The site on this bacterial CRM domain-containing protein poses a mixed chemical problem: small nonpolar side chains on neighbouring helices lie among acidic ones, so a binder must cover a hydrophobic patch while accommodating the charges around it. The binder here is a nanobody. All structures and outcomes are computed predictions, plausible but untested by experiment.

Target sequence: MLDSKSRSFLTGLASTIPAGIHLGKQGPTEALAVQLATLLERHELVKLKFVDFKDDKKTIAADLSVATASELVRVIGNMAIFYKKNPDPDKRTIRLP

Starting nanobody: EVQLQESGGGLVQAGGSLRLSCAASGSVISTNYMGWYRQAPGKQREVVAVIFTNGITNYVDSVKGRFTISRDNAKNTVYLQMNSLKPEDTAVYYCNVIRLGRLRPSEWGKGTLVTVSS

Computed backbone of the complex, before any changes:
């Protein structure tokens, strides 16, 4: 589980990247969860933009973090930030403080 | 309502292996995303492994390479093969349906206790 120092650090990093994935009218499908998991394996930090389902952002983001076995860093505005460190230390791109 | 029954827990020495089973009613295993969760004493329940309907799996970092989730749709059963067990894997293990979006919570089973001694 991420501590508050790590959450703040990751939130700051996420402000500099574009959303890598959009949640649209089809909602939180299995295909979307697979796409998110693939992006997390490659980039470790991924920002998802809610284009639809904006009344359910926190619930959907929590469900997606479970489905991808990742950490939900924060839900801010219409964005959810996810983090999953690469299990291979040689492939890690982010150093937590 | 989904009825889930976990089994296969026990006491094992560090480095050992266990295989957990999750039996479900109806066609739940074949038609839903399934997950194994664990709850250590004094901690919140956390996901450990997920298997999607298409067979893709996801694992938390602490168990990847050691645990394998699988399912047998003919037996309506999900498995968790746990190898290279460590004392920090000590917990009650539960299976459940993974929900995306607005699905209602499923009831949790009793779980199966795994104790790993050093």
């Amino acid at each position: 589980m991420l501590d508050s120092k790590s959450r703040s650090f990751l939130t700051g990093l996420a402000s500099t990247i574009p959303a890598g994935i959009h949640l649209g009218k089809q909602g939180p499908t299995e295909a979307l969860a697979v796409q998110l998991a693939t992006l997390l394996e490659r980039h470790e930090l991924v920002k998802l933009k809610f284009v639809d389902f904006k009344d359910d952002k926190k619930t959907i983001a929590a469900d997606l973090s479970v489905a991808t076995a990742s950490e939900l860093v924060r839900v801010i505005g219409n964005m959810a930030i996810f983090y999953k460190k690469n299990p291979d230390p040689d492939k890690r791109t982010i150093r937590l403080p | 309502e989904v009825q889930l029954q976990e089994s296969g827990g026990g006491l094992v020495q560090a480095g050992g292996s266990l295989r957990l089973s999750c039996a479900a009613s109806g066609s739940v295993i074949s038609t839903n995303y399934m997950g194994w969760y664990r709850q250590a004493p004094g901690k919140q329940r956390e996901v450990v492994a997920v298997i999607f309907t298409n067979g893709i799996t996801n694992y938390v970092d602490s168990v990847k390479g050691r645990f394998t989730i699988s399912r047998d749709n003919a037996k309506n059963t999900v498995y968790l093969q746990m190898n290279s067990l460590k004392p920090e894997d000590t917990a009650v293990y539960y299976c459940n349906v993974i929900r995306l979006g607005r699905l209602r919570p499923s009831e949790w089973g009793k779980g199966t206790l795994v104790t790993v001694s050093s």

Numbering is sequential along each chain and follows no antibody scheme. Each candidate mutates the incumbent, the best nanobody so far, and is compared with it.

The first candidate changes T to E at position 53 in CDR2 and L to Y at position 100 in CDR3. T53 hydrogen-bonds to target E30, and L100 rests against target P28, T29, D63 and L64. The pair shifts predicted binding very unfavorably, and no reliable pose emerges. Repulsion from target E30 or crowding by tyrosine could each be responsible.

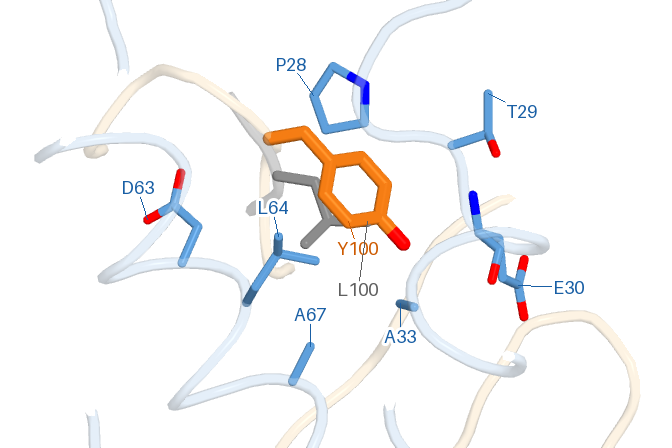
L to Y at position 100 near target P28, T29, D63 and L64, with the old side chain gray, the new one orange and target residues blue. Only one of the repeated predictions is pictured each time, with dashes for its possible hydrogen bonds; the description keeps to bonds found in a majority of the models.

The next candidate alters the same contacts with T to M at position 53 and L to I at position 100. All told, it is predicted to bind more weakly, and its placement is uncertain. Methionine lacks threonine's hydroxyl and isoleucine branches closer to the backbone, but their effects cannot be separated.

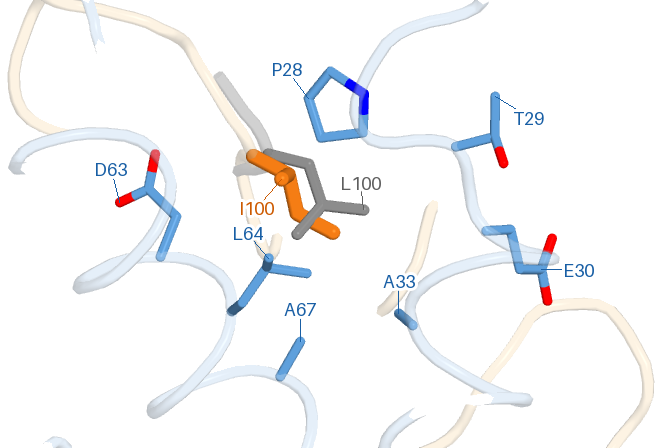
L to I at position 100 near target P28, T29, D63 and L64.

F to T at position 52 replaces a CDR2 ring that lies across target E30, A33, V34 and A67. The binder bearing it falls far short of the incumbent in the model, with no dependable pose. Threonine is probably too small and polar to cover this patch.

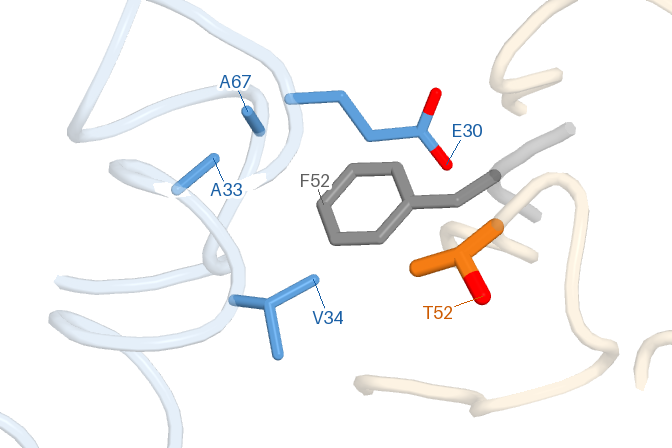
F to T at position 52 with target E30, A33, V34 and A67.

R to K at position 102 alters a CDR3 residue that forms a salt bridge with target D56. The mutation leaves predicted binding about where it was. Lysine gives up the bridge and only grazes target D63, suggesting that the bridge contributes little.

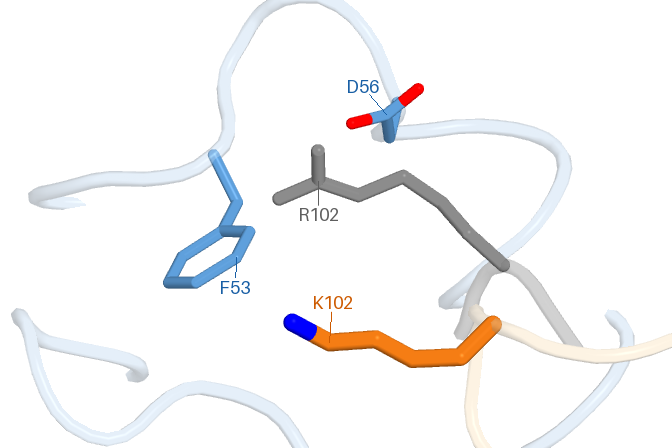
R to K at position 102 with target F53 and D56.

Y to R at position 33 replaces a CDR1 tyrosine that leans on target E30 and hydrogen-bonds to its backbone. This variant is predicted to bind far more weakly and finds no convincing pose. Despite the nearby acid, a positive charge may be hard to bury here.

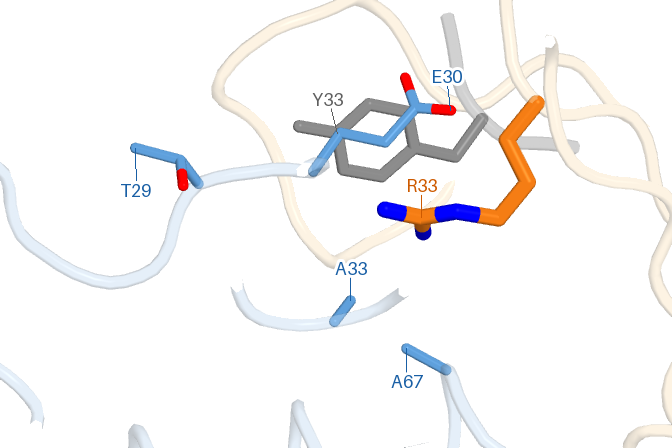
Y to R at position 33 with target T29, E30, A33 and A67.

Y to K at position 33 replaces the same contact with an amine on a flexible chain. The binder greatly underperforms the incumbent in the prediction. Its pose is also unresolved, consistent with this position favoring an uncharged side chain.

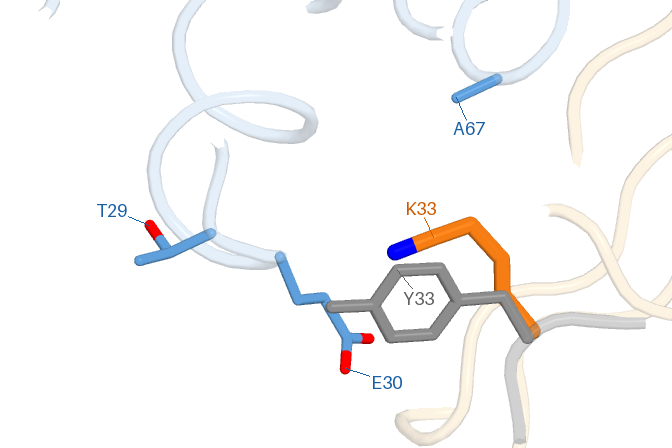
Y to K at position 33 with target T29, E30 and A67.

Y to W at position 33 comes with N to D at position 58. Besides the tyrosine, this replaces a CDR2 asparagine that touches target T68 and hydrogen-bonds to the backbone of target A67. Together they sharply weaken computed binding, leaving no trustworthy pose. Tryptophan may be too bulky, or aspartate may fail because it cannot donate that hydrogen bond.

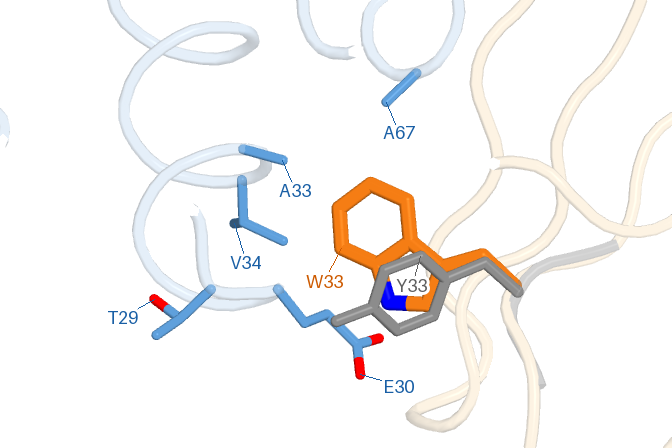
Y to W at position 33, laid onto the earlier design's pose, with target T29, E30, A33, V34 and A67.

Another candidate pairs T to H at position 53 with L to G at position 103. T53 bonds to target E30 through both backbone and side chain, while L103 in CDR3 has no lasting target contact. The variant is predicted to bind more strongly and becomes the incumbent. H53 keeps the backbone bond, and the backbones of G103 and R102 now bond to target D63, although Y33 loses its hydrogen bond and L100 its contact with target D63. Glycine may let the loop settle against the acid, but neither mutation can be credited alone.

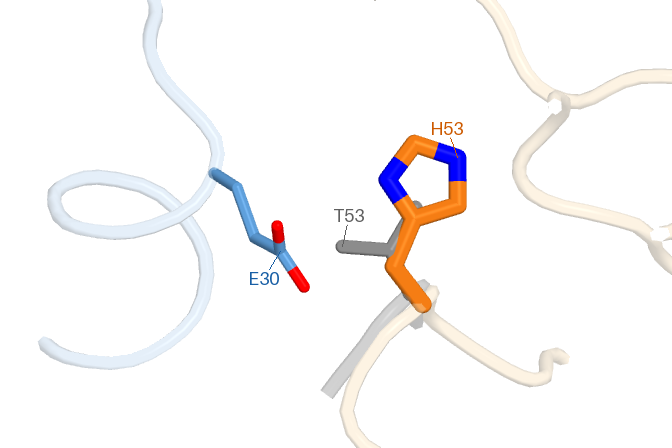
T to H at position 53 with target E30.

R to H at position 99 changes a CDR3 residue that only brushes target D63. The binder bearing it does far worse than the incumbent in the model. Histidine makes the same marginal contact, and G103 loses its bond to target D63. These changes hardly explain so large a drop; arginine may support the loop's shape.

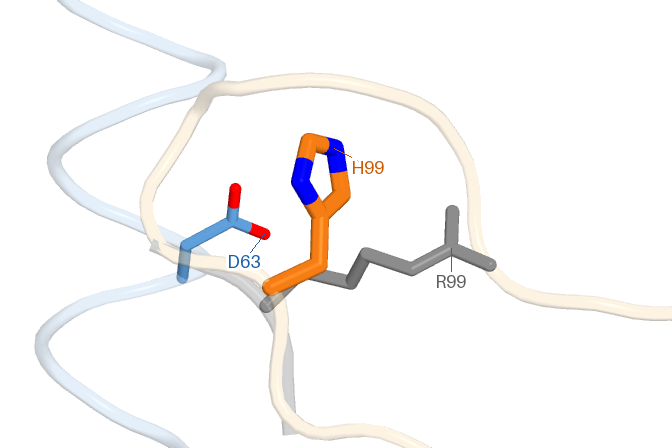
R to H at position 99 with target D63.

Y to M at position 33 replaces a ring that now simply rests on target E30. The mutation shifts predicted binding favorably and is carried forward. M33 touches target E30 and A67, and the nanobody's Q44, I98 and L100 gain contacts with target M1, V66 and E30, respectively. I98 leaves target A67, and R102 and G103 lose their bonds to target D63. A flexible, uncharged chain plausibly fits this partly nonpolar surface better than rings or cations.

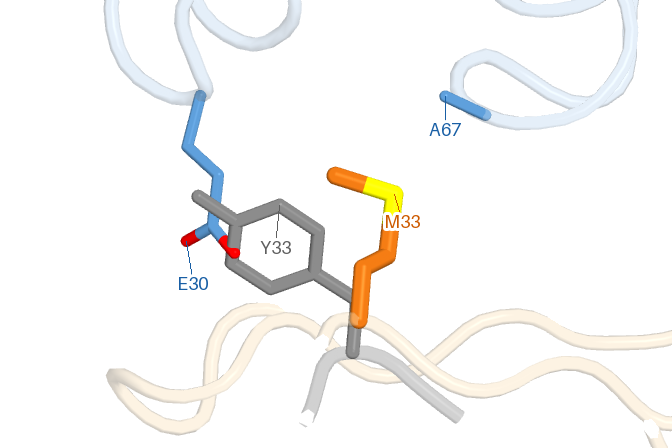
Y to M at position 33 with target E30 and A67.

L to N at position 100 removes a side chain now nestled among target P28, T29, E30, D63 and L64. All told, the variant is expected to bind much more weakly. The pose shifts: N100 only skims target Q26, G27, P28 and F53, framework Y37 moves from target V66 to D63, and the nanobody's I56 leaves target V34. Leucine appears to be a hydrophobic anchor that a polar amide cannot replace.

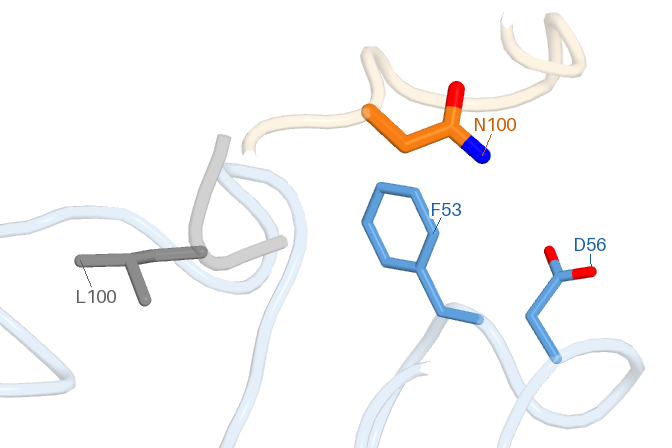
L to N at position 100, with the old binder laid onto the new pose and target F53 and D56 drawn.

I to L at position 98 reshapes a CDR3 side chain in contact with target V66. The binder outperforms the incumbent in the prediction and replaces it. L98 reaches both target V66 and A67, and R102 and G103 regain their backbone bonds to target D63, while the contacts of Q44 with target M1 and L100 with target E30 lapse, as does a backbone bond from L100 to target D63. Branching farther from the backbone probably suits this shallow surface.

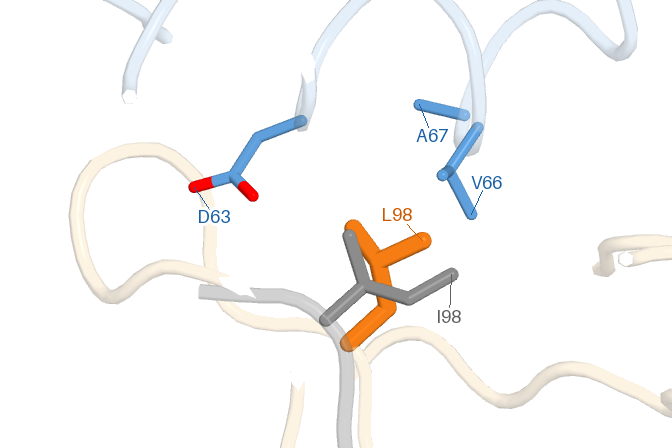
I to L at position 98 with target D63, V66 and A67.

L to W at position 100 enlarges the residue set against target P28, T29, D63 and L64. Predicted binding shifts very unfavorably. Tryptophan keeps those neighbours and adds target A33 and A67, but R102 and G103 no longer bond to target D63. The large ring may displace the loop, so wider contact need not mean a better fit.

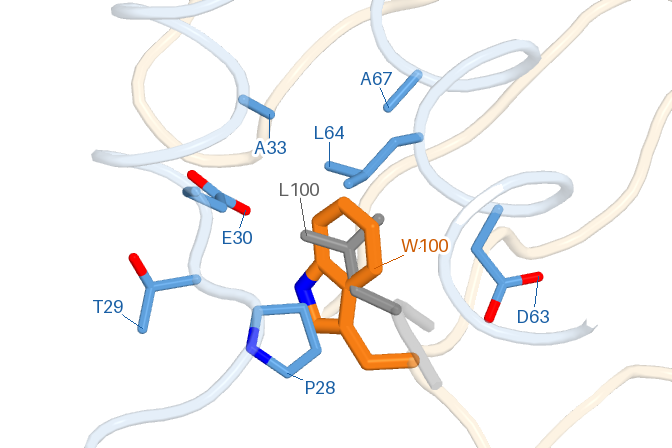
L to W at position 100 with target P28, T29, E30, A33, D63, L64 and A67.

G to N at position 101 adds a side chain to a CDR3 residue whose backbone bonds to target D63. The variant is predicted to bind more weakly. N101 retains the bond and also touches target I60, so the contacts do not explain the decline; the loop may need glycine's conformational freedom.

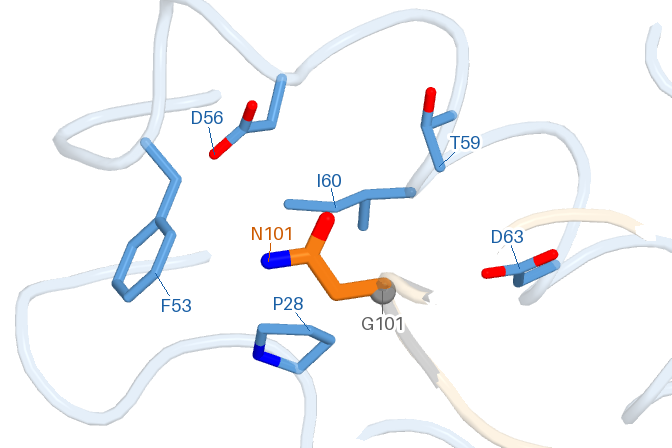
G to N at position 101 near target T59, I60 and D63.

Y to W at position 59 accompanies G to R at position 101. The original residues make backbone hydrogen bonds to target K84 and D63, respectively. This binder greatly underperforms the incumbent in the model. W59 keeps its bond, but R101 holds no stable contact, and R102 and G103 also release target D63. That points toward a disturbed CDR3, although tryptophan may contribute.

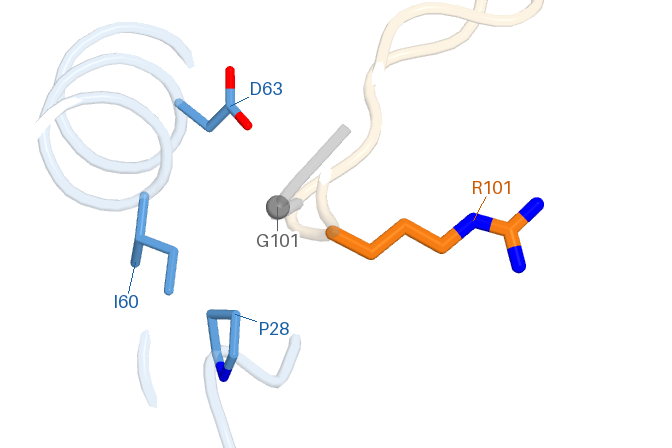
G to R at position 101 with target P28, I60 and D63.

N to Y at position 32 is combined with H to S at position 53. N32 in CDR1 has no persistent target contact, while H53 now rests on target E30 and bonds to it through backbone and side chain. The pair leaves predicted binding essentially unchanged, and the incumbent stays. Y32 makes no steady contact either, S53 preserves both bonds, and L98 gains contact with target D63. R102 and G103 lose their bonds to that aspartate, which suggests that those bonds alone do not decide the outcome.

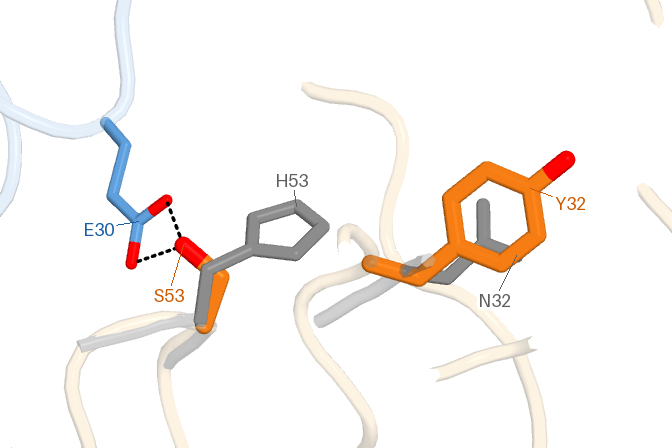
H to S at position 53 and N to Y at position 32, with target E30.

The best design overall carries Y to M at position 33, T to H at position 53, I to L at position 98 and L to G at position 103. It is predicted to bind far better than the starting nanobody, with a confidently modelled interface.

Final nanobody: EVQLQESGGGLVQAGGSLRLSCAASGSVISTNMMGWYRQAPGKQREVVAVIFHNGITNYVDSVKGRFTISRDNAKNTVYLQMNSLKPEDTAVYYCNVLRLGRGRPSEWGKGTLVTVSS

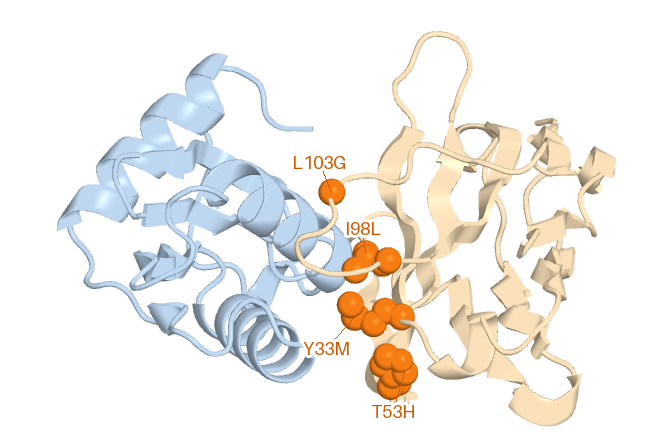
The final complex, with the target pale blue, the binder pale orange and side chains that differ from the start as orange spheres.

For this target, the predictions favor closely fitted nonpolar side chains on the binder: phenylalanine at 52 over target A33, V34 and A67, leucine at 98 on target V66 and A67, leucine at 100 against target P28 and L64, and methionine at 33 beside target E30. Position 53 appears to suit a hydrogen-bond donor for target E30, such as histidine or serine. Near target D63, the favored loop keeps arginine at 99 and glycine at 101 and 103, while 102 tolerates lysine in the design where it is tried. The binder's Y37, V47, V50, I56, N58, Y59, D61 and K64 complete the interface, though none is tested alone. The predictions argue against positive charge at 33, a small polar residue at 52, a polar or bulky residue at 100, and an added side chain at 101.